The target was the bacterial chemotaxis protein CheY: MPATQVLVVDDVRSERLLLRHALVDVEPAVEIVEADGHEGALAAYRRRPADVVFLDVVLRAATGLRTLEELLAFDPRAFVVMVSHHSTREHVLQALRLGARDFVVKPFSLQKLADILARAAHERRALTPLSP

The starting antibody Fv, numbered sequentially along each chain, was: VH: EVQLVQSGAEVKKPGESLKISCQAFGYVSDFPEVEWIRQMPGQGLEWIGLIFPGTGFPNYNENFKGQATLSADKSSSTAYLQWSSLKASDTAMYFCARLGLPPDDGELQTYWGQGTMVTVSS VL: DVVMTQTPLSLPVTPGEPASISCTSGQSLLDDDGGSDVHWYLQKPGQSPKLLIYKASNRASGVPDRFSGSGSGTDFTLKISRVEAEDVGVYFCSQGFAFPVTFGQGTKLEIK

Structure prediction before any mutation:
């Protein structure tokens, strides 16, 4: 099976490294691209659409919700998972109503990440039919 | 004005599957989410999860992942709860609801379906 | 998960007398504006739960003013100033602050 392509967006390098480590623990074959903000995330996604985007709610120059909206404007099928230190019901519902596929709270649950990667891989294959 | 109408009571055997419907009436525009709650006989309330009919994307209480499956049909304003491989301990009243978010200066709008009694016995 | 603990679980009351139900959360439920997303429901026999109080202290439409709610953070109280026969049922607190939504165990109010 082709390696899952992941885009990790967080303006804090140590937070990106923590998520990278957790993702590799769950799926050692995962391919990860990082971005440190809104503009970098959009550029990276446009260059190579990821199978799943992990997007921090708080970015230095903008909210992650703005980045979510613009990713979905570019690709309505983008599989975006919001990441936050806090997961109030209000924040989660706001993200999901905008079209996020899921929401992950730090520190990461390995089982939650595994479930997300599996679902993203299945959804991506359904949208891109396999050919011999 | 808003009304959630659920499918009727069911009697099941262990190992069978379940599919409950919840149809929304009285909405003029989008129905943003449907939540599912169960209540075992003489006991409290357990939140199962929610689904957004517009996207079809569900979110589950971790305790019910692998057992519950939420889906929706946007065209008929209907949400579904499916339960695989029922056990006797799954005997409960199952509710669909919209629990809502607290508004800044208005009344919290909550709606509950009438409930679907599911009895699982050998 | 946020644990909501109700006391008492059984509440026999003489008609016309006051009643009080406590709900305590295992963690603070204060939101950004100092409010708390704690809600109270009454489930009458054979019915679905019905909202009584939302955001700790706001009465839902059609709820008599003998019902009041108070508290913030971790400790919440529902009070009935004078219990009537129609108030019989199970009272639940819930928190809407965090997923999953969780409920107290319920308080069964009965007329002595």
């Amino acid at each position: 099976m082709p390696a899952t392509q992941v885009l990790v967006v967080d303006d804090v390098r140590s937070e990106r490294l923590l998520l990278r480590h957790a993702l590799v623990d769950v799926e050692p074959a995962v391919e990860i691209v990082e971005a440190d903000g809104h503009e970098g995330a959009l550029a990276a996604y446009r260059r190579r659409p990821a199978d799943v985007v992990f997007l921090d709610v708080v970015l230095r120059a903008a909210t992650g919700l703005r980045t979510l909206e613009e990713l979905l404007a570019f690709d309505p099928r983008a599989f975006v998972v919001m990441v936050s230190h806090h997961s109030t019901r209000e924040h989660v519902l706001q993200a999901l109503r905008l079209g996020a596929r899921d929401f992950v709270v730090k520190p990461f649950s390995l089982q939650k990440l595994a479930d997300i990667l599996a679902r993203a891989a299945h959804e991506r294959r359904a949208l891109t039919p396999l050919s011999p | 004005e808003v009304q959630l109408v659920q499918s009727g009571a069911e009697v099941k055997k262990p190992g069978e599957s379940l599919k409950i419907s919840c149809q929304a009436f009285g909405y003029v525009s989008d129905f943003p989410e449907v939540e599912w709650i169960r209540q075992m006989p003489g006991q409290g309330l357990e939140w199962i999860g929610l689904i957004f009919p517009g996207t079809g994307f569900p979110n589950y209480n971790e305790n019910f992942k692998g057992q519950a499956t939420l889906s929706a049909d946007k065209s008929s304003s209907t949400a579904y709860l499916q339960w695989s491989s029922l056990k006797a301990s799954d005997t409960a009243m199952y509710f669909c609801a919209r629990l809502g978010l607290p508004p800044d200066d208005g009344e919290l709008q909550t709606y509950w379906g009438q409930g679907t009694m599911v009895t699982v016995s050998s | 998960d946020v644990v909501m603990t109700q006391t008492p679980l059984s509440l026999p009351v003489t008609p016309g007398e006051p009643a009080s139900i406590s709900c305590t959360s295992g963690q603070s439920l204060l939101d950004d504006d100092g409010g708390s997303d704690v809600h109270w429901y009454l489930q009458k026999p054979g019915q679905s739960p019905k909202l009584l109080i939302y955001k700790a202290s706001n009465r839902a439409s059609g709820v008599p003013d003998r019902f009041s709610g108070s508290g913030s953070g971790t400790d919440f109280t529902l009070k009935i100033s004078r219990v009537e026969a129609e108030d019989v049922g199970v009272y639940f607190c819930s928190q809407g602050f965090a997923f999953p939504v969780t409920f107290g165990q319920g308080t069964k109010l009965e007329i002595k």

All structures here were computed, and every effect on binding reflects how a prediction judged the interface rather than a measurement.

## Trial 1: CDR-H1 and CDR-L3

Heavy-chain E33S replaced a glutamate salt-bridged to CheY Arg97, and light-chain A98T an alanine that grazed CheY Ser87 and Arg89. The pair came out about level in the prediction, so the starting design remained the baseline. Ser33 held no steady contact, while Thr98 hydrogen-bonded to the backbone of CheY Ser87. The new bond may have offset the lost bridge, or neither mattered much.

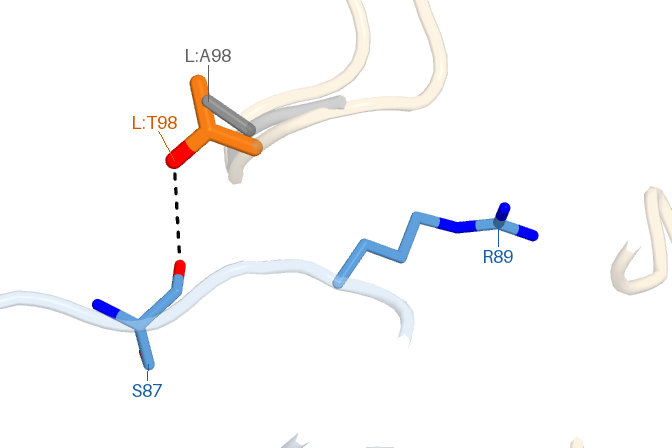
Light-chain A98T near CheY Ser87 and Arg89, with the old side chain in gray, the new in orange and target residues in blue. Only one of the repeated predictions is pictured each time, with dashes for its possible hydrogen bonds; the text follows the consensus of the predictions, so the two can differ.

## Trial 2: CDR-H3 and CDR-L3

Heavy-chain L99G removed a side chain that only brushed CheY Arg89. Light-chain F99L replaced a ring lying against the target's helical residues Arg89, Val92 and Leu93. The variant fell behind in the prediction. Light-chain Leu99 packed only on Val92, the pose shifted, and light-chain Phe97 and Val101 lost their hold on Arg89. Reduced packing could have contributed, as could a flexible glycine loosening CDR-H3.

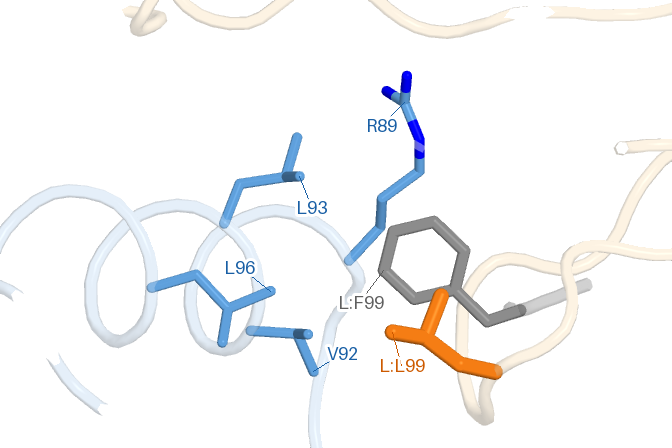
Light-chain F99L beside CheY Arg89, Val92, Leu93 and Leu96.

## Trial 3: CDR-H2 and CDR-H3

Heavy-chain F57L altered a ring resting on CheY Leu96, Arg101 and Asp102, and heavy-chain L101F a leucine against CheY Glu90 and Leu93. The prediction barely distinguished the result from the baseline, which was kept. Leu57 retained only Leu96, and Phe101 found no steady partner. The lost packing apparently carried little weight.

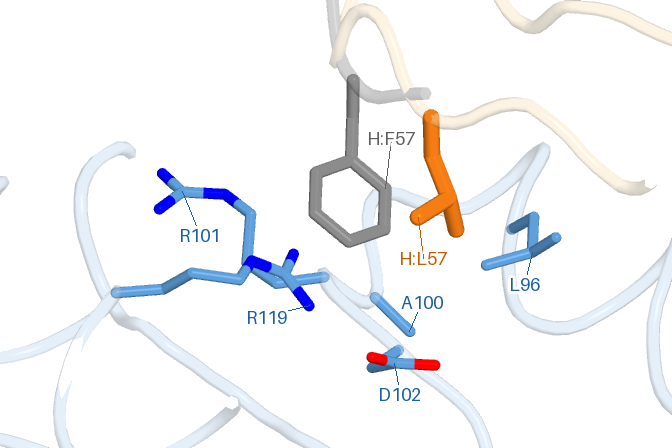
Heavy-chain F57L with CheY Leu96, Ala100, Arg101, Asp102 and Arg119.

## Trial 4: CDR-H1 and CDR-L1

Heavy-chain F31N and light-chain D31N changed residues with no steady target contact. This design came out ahead in the prediction, and both mutations entered the baseline. Heavy-chain Asn31 lightly touched CheY Leu96 and Arg97, while light-chain Asn31 stayed clear. A small polar group may have suited the interface edge better than an unused ring, but the contacts explained little and neither mutation was isolated.

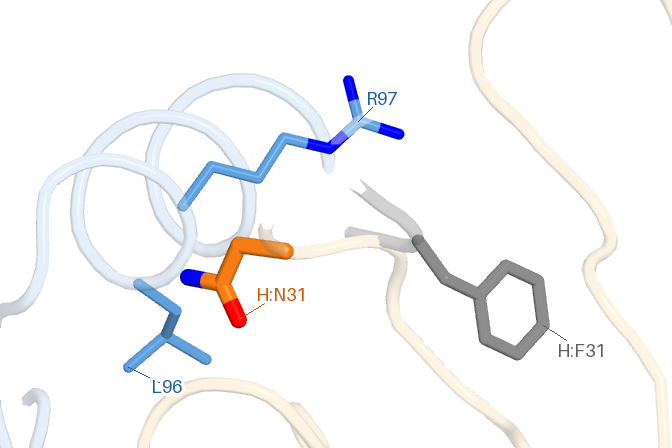
Heavy-chain F31N near CheY Leu96 and Arg97.

## Trial 5: CDR-H1 and CDR-L3

Heavy-chain E33K reversed the charge paired with CheY Arg97. It came with light-chain G96E, at a glycine skimming CheY Arg89, and light-chain F99L, at the ring on Arg89 and Val92. Predicted binding was essentially unchanged, and the baseline stood. Lys33 approached the like-charged Arg89 but packed on CheY Leu93, as did heavy-chain Leu50 and Phe52. Glu96 only grazed Arg89, and Leu99 kept the ring's packing partners. Added nonpolar contact may have compensated for the poorer charge pairing.

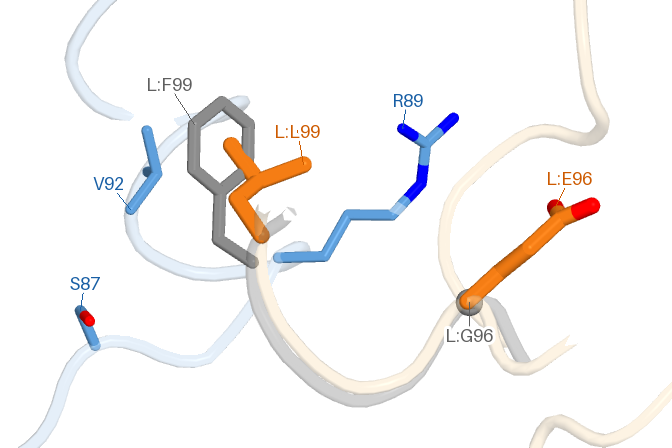
Light-chain F99L and G96E with CheY Ser87, Arg89 and Val92.

## Trial 6: CDR-H1 and CDR-L3

Heavy-chain N31R lengthened a residue that brushed CheY Leu96 and Arg97, and light-chain A98S added a hydroxyl beside CheY Ser87 and Arg89. The prediction put the variant roughly even with the baseline, and neither mutation was retained. Arg31 made no steady contact, and Ser98 merely skimmed the target from Ser87 to Arg89. Both positions seemed peripheral enough to tolerate these changes.

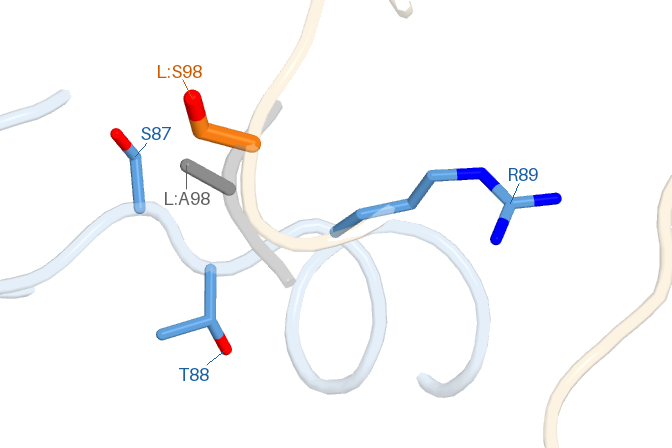
Light-chain A98S alongside CheY Ser87, Thr88 and Arg89.

## Trial 7: CDR-H3 and CDR-L3

Heavy-chain G100E changed a glycine whose backbone hydrogen-bonded to CheY Arg89, and heavy-chain L101E a leucine on CheY Arg89, Glu90 and Leu93. Light-chain F97L replaced a ring on CheY Thr88. Together they came out behind in the prediction. Glu100 formed a salt bridge with Arg89, Glu101 lost steady contact, and Leu97 preserved the old contacts. Since lost packing at heavy-chain 101 had been tolerated earlier, the likelier costs were negative charge near Glu90 or giving up glycine's backbone freedom.

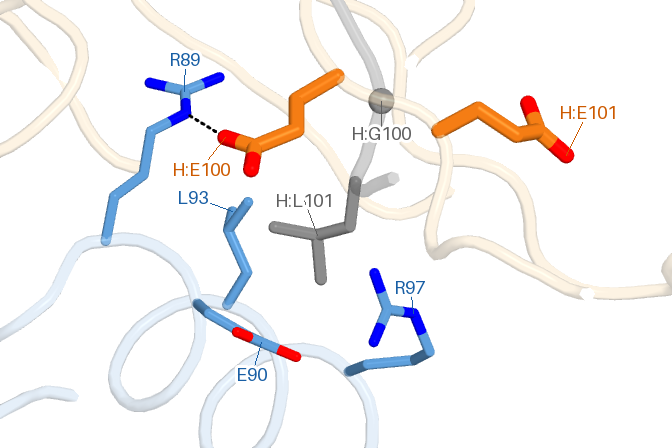
Heavy-chain L101E and G100E with CheY Arg89, Glu90, Leu93 and Arg97.

## Trial 8: CDR-H3 and CDR-L3

Heavy-chain R98E reversed a positive charge close to CheY Arg97. Light-chain F99E replaced the ring on CheY Arg89 and Val92, at a residue also bonded backbone to backbone with CheY Ser87. The baseline stayed ahead in the prediction. Glu98 made no steady contact, and Glu99 still packed but lost the backbone bond. Desolvating a carboxylate beside Val92 may have cost more than relieving the repulsion gained, though Arg98 could also have supported its own loop.

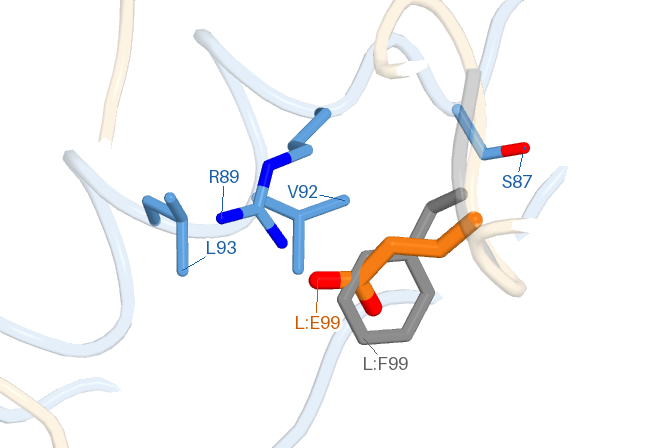
Light-chain F99E facing CheY Ser87, Arg89, Val92 and Leu93.

## Trial 9: The heavy-chain loops

Heavy-chain N31E, F52H and L99Y were combined. Asn31 had grazed CheY Leu96 and Arg97, Phe52 had packed on both, and Leu99 had just touched CheY Arg89. The design finished far behind in the prediction. No reliable pose emerged, so new contacts could not be read. A polar ring against Leu96 or extra bulk within CDR-H3 were possible causes.

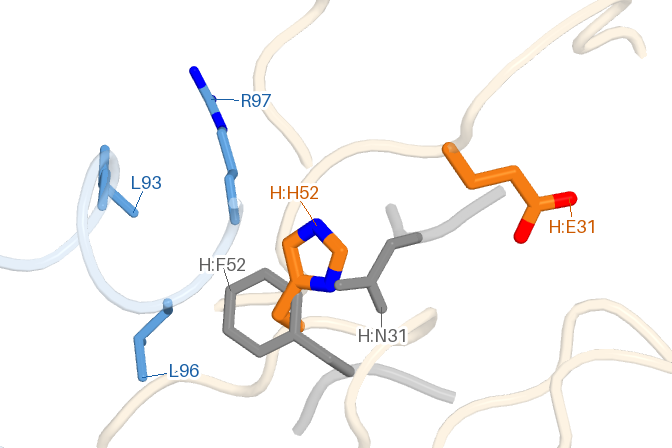
Heavy-chain F52H and N31E with CheY Leu93, Leu96 and Arg97.

## Trial 10: CDR-H2 and CDR-L3

Heavy-chain P53L replaced a proline without steady target contact. Light-chain F97L changed the residue that packed on CheY Thr88 and shared a backbone hydrogen bond with CheY Arg89. The pair moved ahead in the prediction and was carried forward. Leu53 stayed off the target, Leu97 kept both interactions, and light-chain Phe99 regained packing on CheY Leu93. Subtle loop adjustment was a plausible reason, and F97L now looked an unlikely culprit in trial 7.

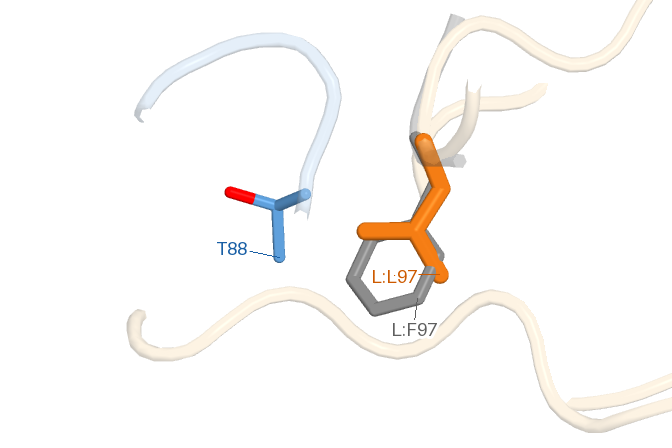
Light-chain F97L next to CheY Thr88.

## Trial 11: CDR-H2 and CDR-L3

Heavy-chain F52Y added a hydroxyl to the ring on CheY Leu96 and Arg97, while light-chain A98L enlarged a residue barely reaching CheY Arg89. In the prediction, this variant trailed the baseline. Tyr52 kept the same partners, and Leu98 packed on CheY Thr88. The contacts showed no obvious defect, though a hydroxyl without a bonding partner might have been costly on this greasy helix face.

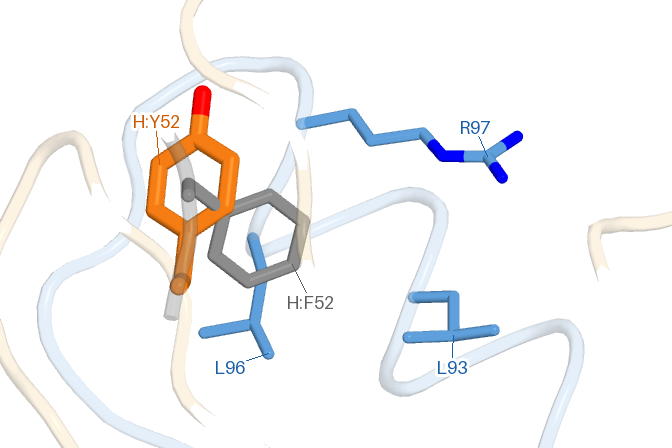
Heavy-chain F52Y against CheY Leu93, Leu96 and Arg97.

## Trial 12: CDR-H2

Heavy-chain F52Y, at the ring on CheY Leu96 and Arg97, was joined by heavy-chain G54R and T55N. Gly54 had no steady contact, and Thr55 brushed CheY Gly99. The prediction placed the combination far behind. Tyr52 added packing on CheY Leu93, Arg54 found no partner, and Asn55 grazed Leu96. Heavy-chain Asn31 lost a hydrogen bond to the CheY Arg97 backbone. Replacing glycine may have strained the loop while adding positive charge near an arginine-rich surface.

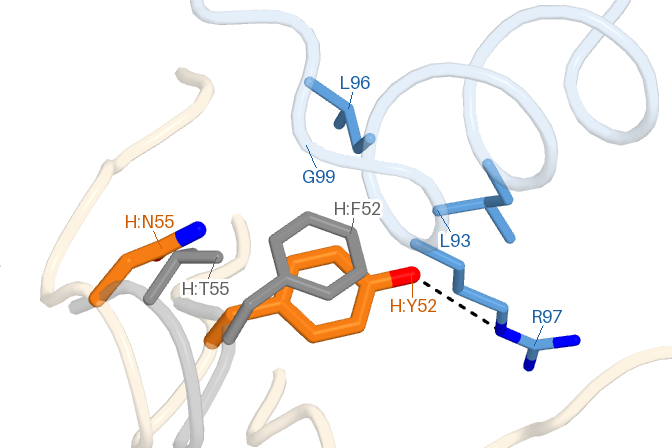
Heavy-chain F52Y and T55N with CheY Leu93, Leu96, Arg97 and Gly99.

## Trial 13: CDR-H2 and CDR-L3

Heavy-chain F52Y and G54R, at the packing ring and its noncontacting neighbor, were combined with light-chain V101T, at a valine against CheY Arg89. This design also came out far behind in the prediction. Thr101 hydrogen-bonded to Arg89, but Tyr52 only skimmed CheY Leu96 and Arg97, Arg54 remained unpaired, and light-chain Leu97 and Phe99 lost some packing. Both large setbacks involving Tyr52 included G54R, suggesting that the arginine added to the cost.

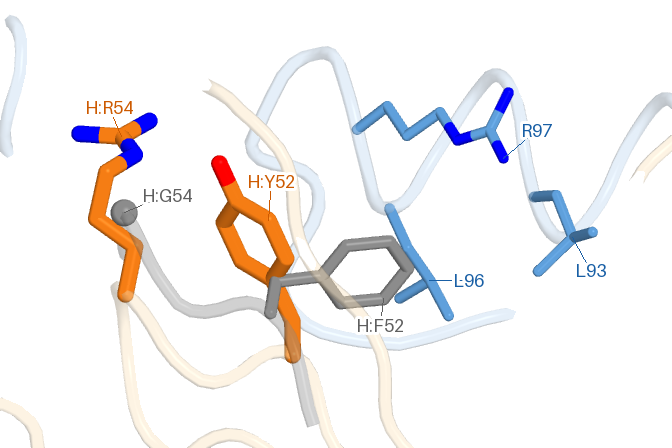
Heavy-chain F52Y and G54R near CheY Leu93, Leu96 and Arg97.

## Trial 14: CDR-H2 and CDR-L3

Heavy-chain T55N and F57Y changed residues that respectively grazed CheY Gly99 and packed on CheY Arg101. Light-chain A98L altered the alanine near CheY Arg89. The variant came out ahead in the prediction, and all three mutations joined the baseline. Tyr57 both packed on Arg101 and hydrogen-bonded to it, while Asn55 and Leu98 made only light contact. A hydroxyl with a polar partner plausibly helped, although it was not isolated. The result also pointed toward F52Y as the liability in trial 11.

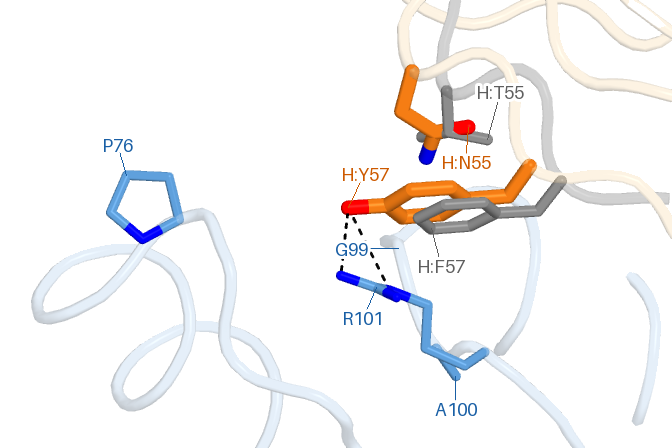
Heavy-chain F57Y and T55N with CheY Pro76, Gly99, Ala100 and Arg101.

## Trial 15: CDR-H3 and CDR-L3

Heavy-chain L99S shrank the leucine that brushed CheY Arg89, and light-chain L97F restored the original ring over CheY Thr88. The design dropped far behind in the prediction. Ser99 and Phe97 kept their predecessors' contacts, and heavy-chain Glu35 even gained a salt bridge with Arg89, so contacts did not explain the loss. Every variant replacing heavy-chain Leu99 had trailed, hinting that it supported CDR-H3 from within.

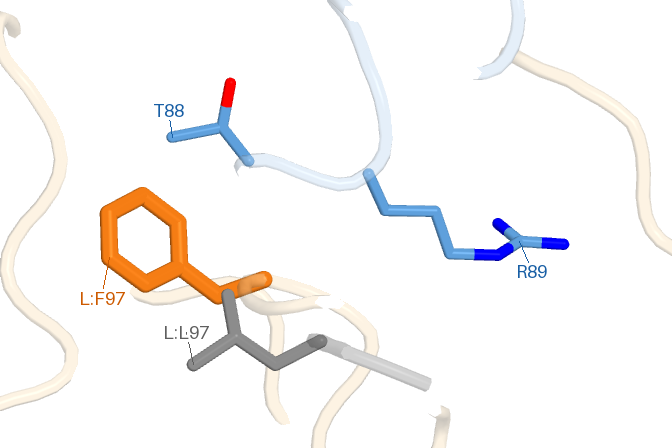
Light-chain L97F beside CheY Thr88 and Arg89.

## Trial 16: CDR-H2 and CDR-L1

Heavy-chain F52Y modified the ring now lying across CheY Leu93, Leu96 and Arg97, and light-chain D37M replaced an aspartate without steady target contact. The prediction left this pair behind the baseline. Met37 made no steady contact, Tyr52 lost Leu93, and the pose shifted. Despite new contacts elsewhere, heavy-chain Asn31 and Tyr57 lost their bonds to CheY Arg97 and Arg101, respectively. The hydroxyl again seemed poorly accommodated.

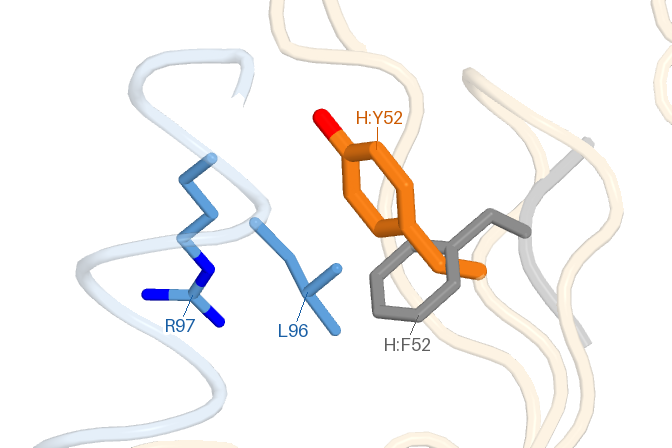
Heavy-chain F52Y with CheY Leu96 and Arg97.

## The resulting design

The best design came from trial 14 and stood far ahead of the start in the prediction, with a confidently modelled interface. It carried heavy-chain F31N, P53L, T55N and F57Y, and light-chain D31N, F97L and A98L.

Its sequence was: VH: EVQLVQSGAEVKKPGESLKISCQAFGYVSDNPEVEWIRQMPGQGLEWIGLIFLGNGYPNYNENFKGQATLSADKSSSTAYLQWSSLKASDTAMYFCARLGLPPDDGELQTYWGQGTMVTVSS VL: DVVMTQTPLSLPVTPGEPASISCTSGQSLLNDDGGSDVHWYLQKPGQSPKLLIYKASNRASGVPDRFSGSGSGTDFTLKISRVEAEDVGVYFCSQGLLFPVTFGQGTKLEIK

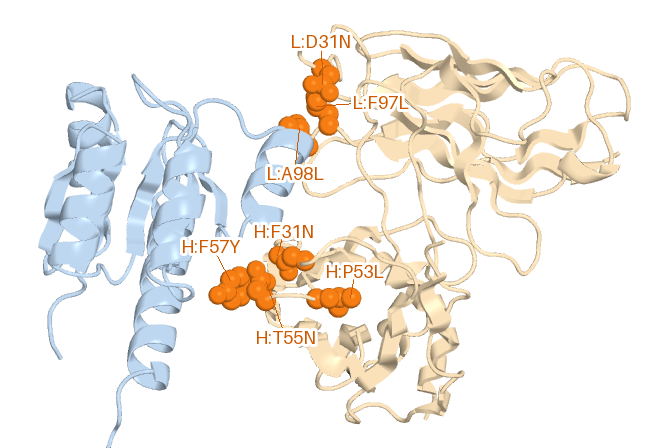
The final complex, with CheY in pale blue, the antibody in pale orange and side chains that differ from the start as orange spheres.

## What CheY asked of a binder

The predictions favored nonpolar cover for the CheY helix from Arg89 to Arg97. Heavy-chain Phe52 lay across Leu93, Leu96 and Arg97, while light-chain Phe99 covered Arg89, Val92 and Leu93, although leucine there was tolerated once. CheY Arg89 also met heavy-chain Leu101, light-chain Val101 and the backbones of heavy-chain Gly100 and light-chain Leu97.

Polar groups were favored at the rim, where they had partners. Heavy-chain Tyr57 and Asn59 bonded to CheY Arg101, and heavy-chain Asn31 to the backbone of Arg97. Heavy-chain Glu33 and Lys65 formed salt bridges with CheY Arg97 and Asp115, respectively, though both bridges appeared dispensable.

Although these mutations were never tested alone, the predictions argued against tyrosine or histidine at heavy-chain 52, arginine at heavy-chain 54, replacing heavy-chain Leu99, and glutamates at heavy-chain 100 and 101 or light-chain 99. They favored keeping the nonpolar center and its supporting loop residues over chasing extra salt bridges to CheY's arginines.